Interviewer: The target is a DUF6894 domain-containing protein from Mycoplana dimorpha: MPQYYFAITDNEGSQSPDDAFDLSDDNAAIQQARKTLAEMAVDGLPKDAAHPLAVRVYGPDRDLIAELRLDYSSEIYWSRCKNPPRNPTPGRSR

The starting binder is: SKYSEEEREKIERRLRYLARFYFTMLHPEGGSPMALLTEKEEKELLRELFEIVEKYRKKGKLSDETKREIRKEFMKVIKEYYKKYIRPRLQ

Modelled complex:
């Protein structure tokens, strides 16, 4: 089975397990990265757009095959909030 | 433990991400395998993983060989928790 490698990026930086994983093909590896990204989001959304959650997939030749990212942004319409935060942070998604 | 409270929280967060990654690799069918652990079981898992971090921290500089040893020990603990708690709770 082909070997794949993964890198995980969060608010604190990147970590790479460095372990090779035997997976059937590129699509299987990308699906595992998708599931990992979803699992990371359970522990909370990223703090801001400068610190996305991400999983990178590397193929048998150590080449980058895919990068899956989860970016978070929000826009809050303070006109409906009775007690807005002292310094609201405007969110914007592109 | 030789780590400050702040350092412990950072290490624990990264260990939690690694555990989720490894469980996802062990359970390809989808869902959230780590959600099948009780809160107590999750705390035990993280404590065991933290003990591995602390064990190798005392040995000084980390070579590539030592990093591989650490990951082998992580995977051993994660496989034990998968087999003991997660696999029996899957449909």
């Amino acid at each position: 089975m082909p070997q794949y490698y993964f890198a995980i990026t969060d608010n604190e930086g990147s970590q790479s397990p460095d372990d090779a994983f035997d997976l059937s093909d590129d699509n299987a590896a990308i699906q595992q990265a998708r599931k990992t990204l979803a699992e990371m989001a359970v522990d909370g959304l990223p703090k801001d757009a400068a610190h996305p959650l991400a999983v990178r997939v590397y193929g048998p030749d150590r080449d980058l095959i895919a990068e899956l990212r989860l970016d978070y942004s929000s826009e809050i319409y303070w006109s409906r909030c009775k007690n807005p935060p002292r310094n609201p942070t405007p969110g914007r998604s592109r | 433990s030789k780590y400050s409270e702040e350092e412990r929280e950072k290490i624990e967060r990264r260990l939690r991400y690694l555990a989720r990654f490894y469980f996802t690799m062990l359970h390809p069918e989808g869902g959230s395998p780590m959600a099948l652990l009780t809160e107590k079981e999750e705390k035990e898992l993280l404590r065991e993983l933290f003990e591995i971090v602390e064990k190798y921290r005392k040995k000084g500089k980390l070579s590539d060989e030592t990093k591989r040893e650490i990951r082998k020990e992580f995977m051993k603990v994660i496989k034990e928790y998968y087999k003991k708690y997660i696999r029996p709770r899957l449909q």

Where do they meet?

Designer: The binder's first helix lies across target strand residues F6, I8 and D10, neighbouring loops, and a helical stretch from Q32 to D43. The binder's following loop and third helix also reach the target. All structures and binding outcomes here are computed, not measured.

Interviewer: What does the substitution G30A do in the binder's loop?

Designer: The modelled interface deteriorates sharply. The glycine only grazes target K35, and the alanine candidate cannot be placed reliably, leaving the cause unclear.

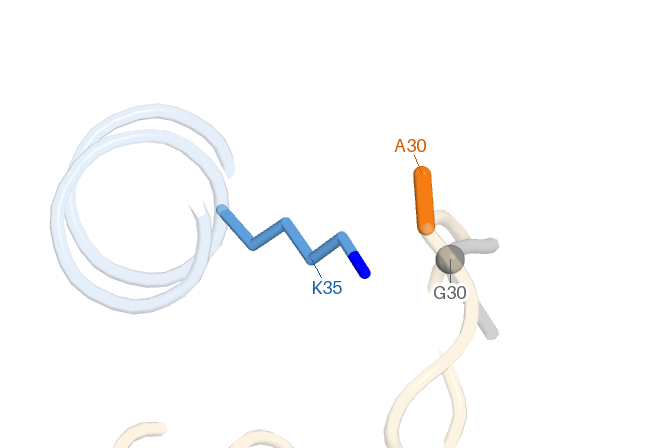
G30A overlaid on the earlier pose near target K35, with the old side chain gray, the new orange and target residues blue. Each close-up shows one of several predicted models, with close polar atoms joined by dashes; the text goes by what most predictions agree on, which may be fewer bonds.

Interviewer: And L15I, in the first helix?

Designer: It is predicted to be neutral. Neither side chain makes lasting contact with the target, and leucine stays.

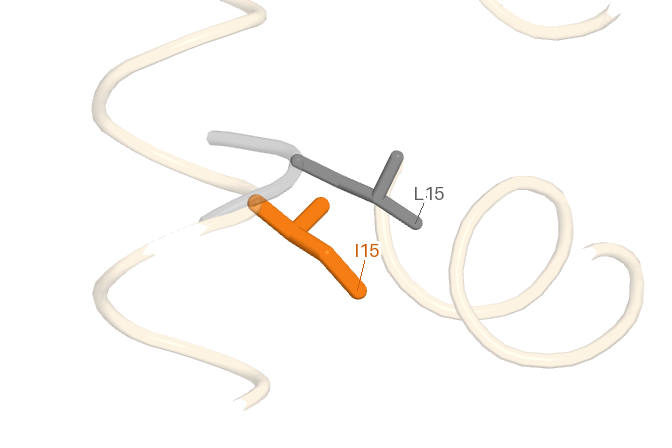
L15I, with no target residue close enough to draw.

Interviewer: What about Y17M, on the same helix?

Designer: Predicted affinity decreases. The tyrosine rests against target D10, M40 and D43. Methionine gives up its ring and hydroxyl, but the resulting pose is too uncertain to interpret.

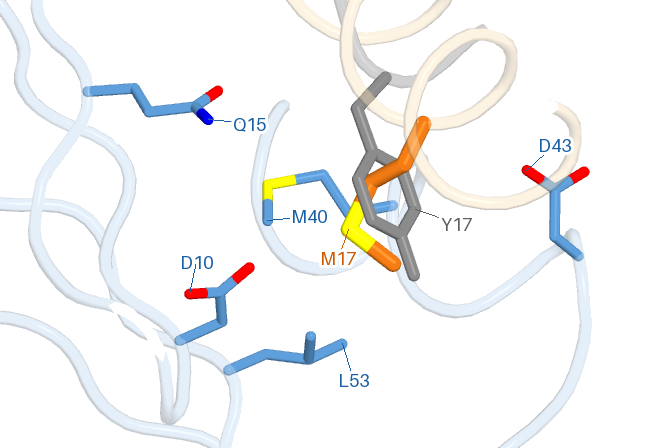
Y17M with target D10, Q15, M40, D43 and L53.

Interviewer: How does F21W fare together with T24G?

Designer: Far worse in the ranking, with no dependable pose. Binder F21 nestles among target F6, I8, F21 and T36, while binder T24 touches target K35 and makes a backbone hydrogen bond with target Q32. Tryptophan might crowd the hydrophobic patch and glycine might loosen the helix, but the effects cannot be separated.

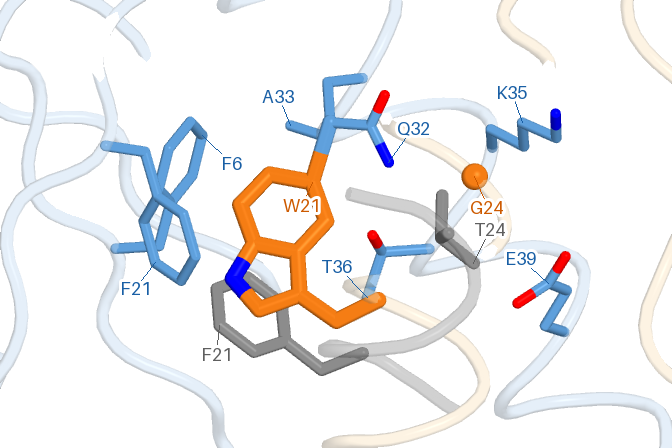
F21W and T24G with target residues including F6, F21, Q32 and T36.

Interviewer: And T24G paired with G31K?

Designer: Predicted binding is much weaker, and the placement is again uncertain. Loop residue G31 only brushes target E39. Sharing T24G with the previous candidate makes that substitution a suspect, without isolating it.

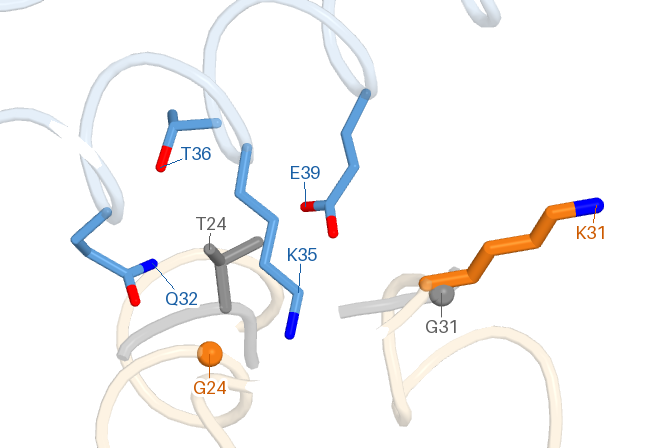
T24G and G31K with target Q32, K35, T36 and E39.

Interviewer: What happens with Y17S?

Designer: The modelled interface improves, making this the working design. Serine gives up tyrosine's contacts with target M40 and D43 but hydrogen-bonds to target D10. Binder R14 loses its salt bridge to that aspartate, while binder R13 and L18 gain contact with target E12 and P17. I infer that a small hydrogen-bond donor suits this spot better than either bulkier side chain.

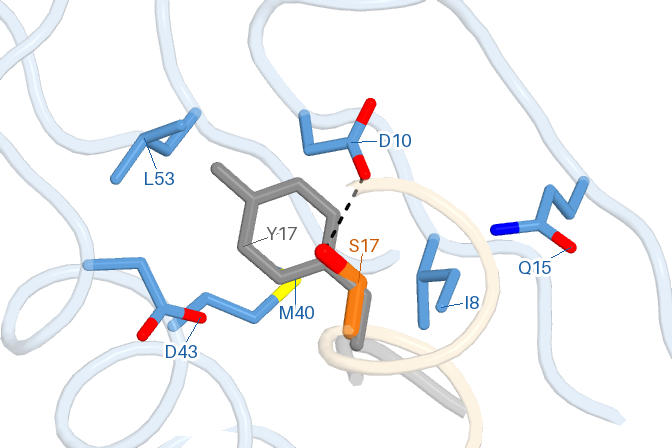
Y17S with target residues including D10, M40 and D43.

Interviewer: On that background, what does G31N do?

Designer: The ranking is essentially unchanged, so it is not kept. Asparagine skims target E39 as glycine does, and binder S32 adds a backbone hydrogen bond with that glutamate to no evident benefit.

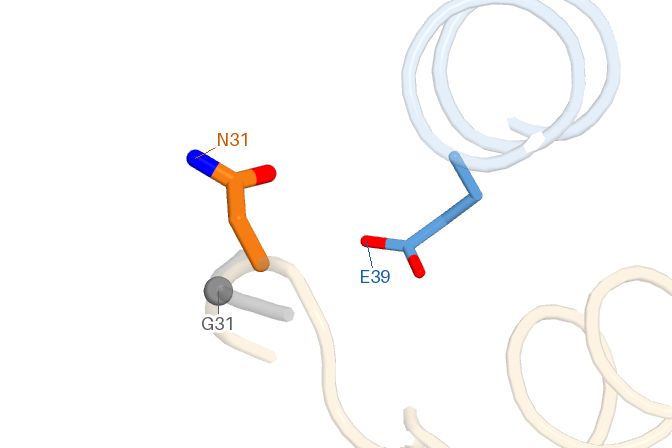
G31N beside target E39.

Interviewer: What about H27Y and G30A in the loop, plus E42K in the second helix?

Designer: Predicted affinity increases, and all three enter the working design. None of the new residues holds a contact with the target, so contacts don't explain the gain. G30A, strongly deleterious in the starting design's prediction, is tolerated in this company.

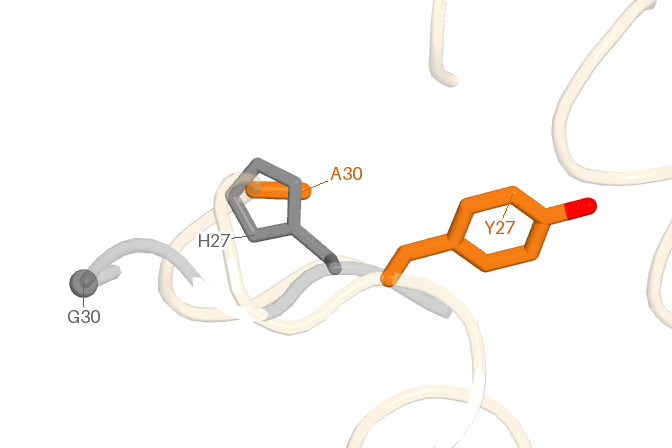
G30A and H27Y, with the old binder overlaid on the new pose and no target residue close enough to draw.

Interviewer: Does L15I behave differently now?

Designer: No, it ranks about the same and is left out. The position still makes no stable contact, although binder L18 slips away from target P17.

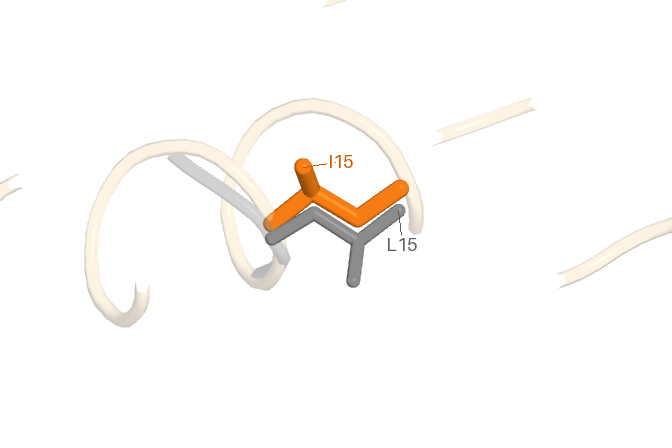
L15I, with no target residue within drawing range.

Interviewer: And G31N combined with M75K in the third helix?

Designer: The pair is predicted to be beneficial and joins the working design. Lysine trades methionine's contact with target F21 for a salt bridge to target D19, while asparagine only grazes target K35. Since G31N alone changes little earlier, the charge pair is the likelier cause, though M75K is not isolated.

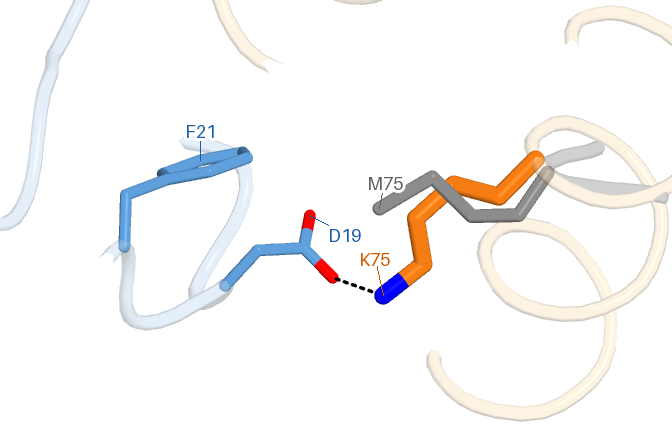
M75K with target D19 and F21.

Interviewer: What does T24G do by itself?

Designer: The modelled interface deteriorates greatly. The backbone hydrogen bond with target Q32 fades to a faint touch, and contact with target K35 disappears. Glycine has no side chain to offer and favors helices poorly, which may also explain the earlier pairs containing it.

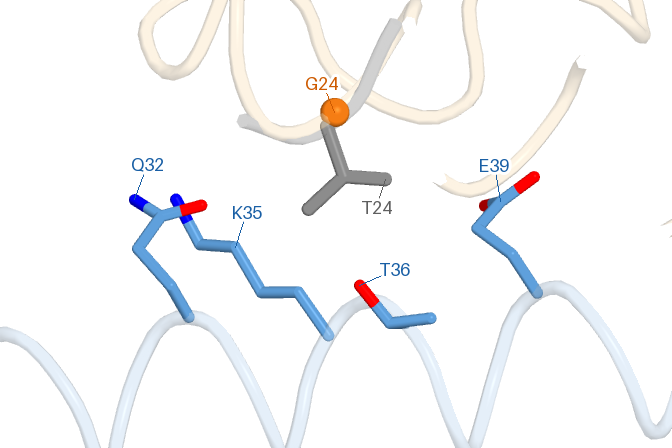
T24G with target Q32, K35, T36 and E39.

Interviewer: How about R20W with K75N?

Designer: That candidate ranks far worse. Binder R20, in the first helix, forms salt bridges with target E39 and D43; tryptophan merely leans on them. Asparagine also loses the bridge to target D19. New contacts from the binder's loop to target E39 apparently cannot compensate, though either substitution could dominate the loss.

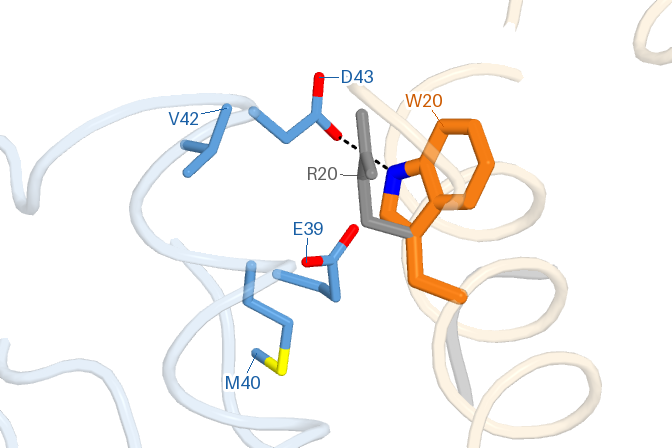
R20W with target E39, M40, V42 and D43.

Interviewer: And R16E, one helical turn earlier?

Designer: Predicted affinity decreases steeply. The arginine lies against target D43, so glutamate puts two negative charges close together. Binder R20 also loses its hydrogen bond to the backbone of target E39. Repulsion is the natural inference.

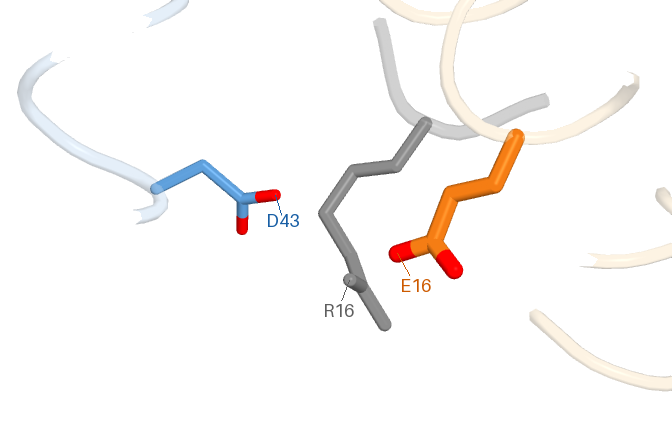
R16E beside target D43.

Interviewer: What comes of N31K in the loop?

Designer: Predicted binding holds about level, and asparagine stays. A glancing contact shifts from target K35 to E39 without forming a salt bridge, suggesting this position matters little.

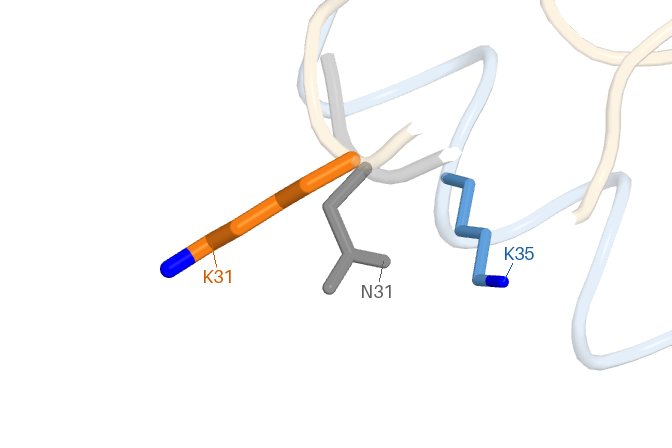
N31K near target K35.

Interviewer: And K10R, early in the first helix, with T24Y?

Designer: Together they are predicted to be strongly deleterious. Yet arginine adds a salt bridge to target E12, and tyrosine extends its contacts to target T36 and E39. Meanwhile binder P28 loses its backbone hydrogen bond with target K35, and binder R20 leaves target V42. The ring may displace its neighbours, but neither substitution is isolated.

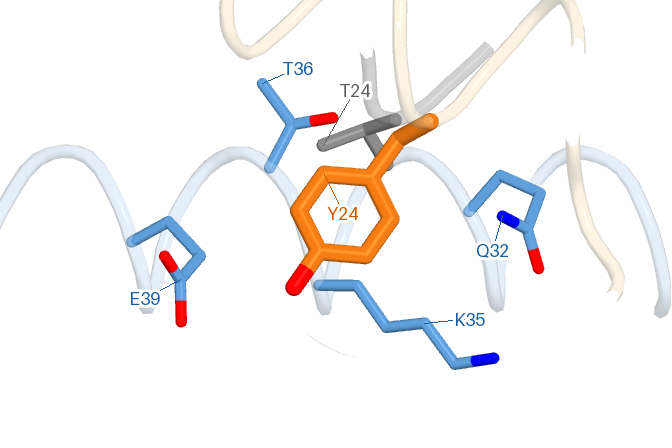
T24Y with target Q32, K35, T36 and E39.

Interviewer: What about L18K with Y22F, both in the first helix?

Designer: Predicted binding is far weaker. Lysine hardly reaches target Q15, where leucine sits snugly. Phenylalanine lacks the hydroxyl that bonds to target D19 and also loses contact with target F21. Binder R14 and S17 shed contacts too, so the loss could come from either side.

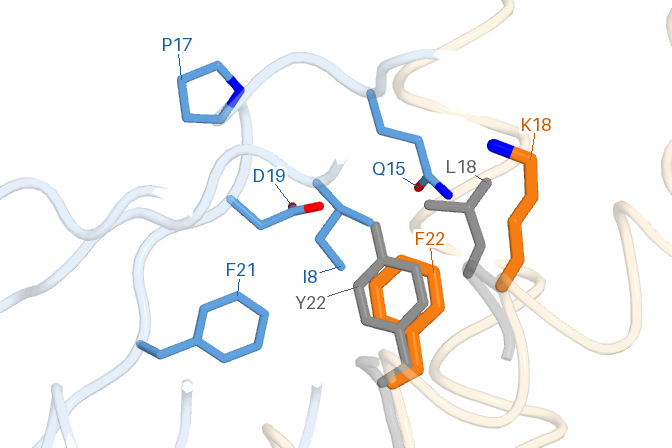
Y22F and L18K with target I8, Q15, P17, D19 and F21.

Interviewer: And K10H with T24L?

Designer: The pair is predicted to be neutral and is not adopted. Histidine hydrogen-bonds to target E12. Leucine keeps the backbone bond with target Q32 and touches target K35, T36 and E39, but binder R20 lies less closely against target V42 and D43. Gains and losses may cancel. Tyrosine reaches the same target residues as leucine, so more contact alone is a poor guide.

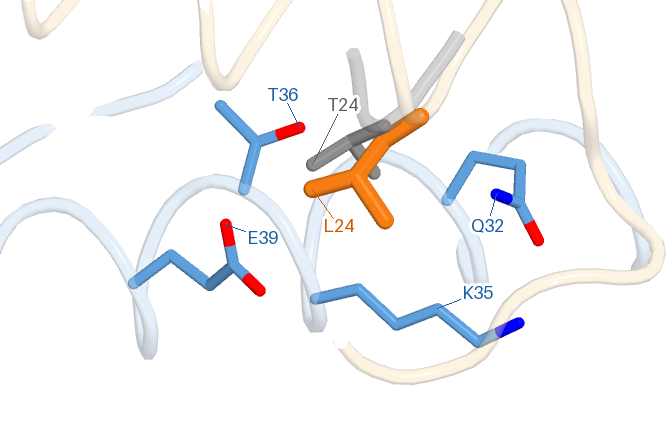
T24L with target Q32, K35, T36 and E39.

Interviewer: Which design is best overall?

Designer: The one carrying Y17S, H27Y, G30A, G31N, E42K and M75K, which ranks far better than the start and has a confidently modelled interface: SKYSEEEREKIERRLRSLARFYFTMLYPEANSPMALLTEKEKKELLRELFEIVEKYRKKGKLSDETKREIRKEFKKVIKEYYKKYIRPRLQ

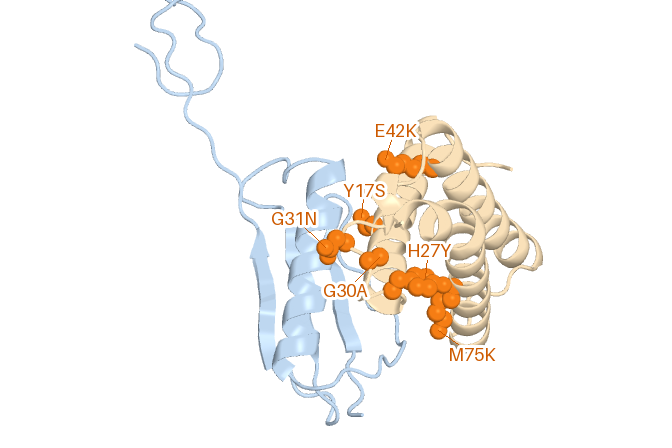
The final complex, with the target pale blue, the binder pale orange and side chains that differ from the start as orange spheres.

Interviewer: So what does this target want from a binder?

Designer: The predictions favor a hydrophobic centre bordered by positive charges and hydrogen-bond donors. Binder F21 and M25 cover the patch around target F6 and F21, with binder L18 alongside at target Q15. On the acidic rim, binder R13 pairs with target E12, R16 and R20 face target D43 and E39, and R71 and K75 pair with target D19. Serine at binder position 17 and tyrosine at 22 offer hydroxyls to target D10 and D19. Position 24 appears to need a modest side chain: threonine, or perhaps leucine.

The predictions disfavor glycine at 24, methionine at 17 and negative charge at 16. With less certainty, because these substitutions come in pairs, they also warn against tryptophan at 20 or 21, tyrosine at 24, lysine at 18, and removing the hydroxyl at 22 or the charge at 75. Positions 15 and 31 seem tolerant of the substitutions tried.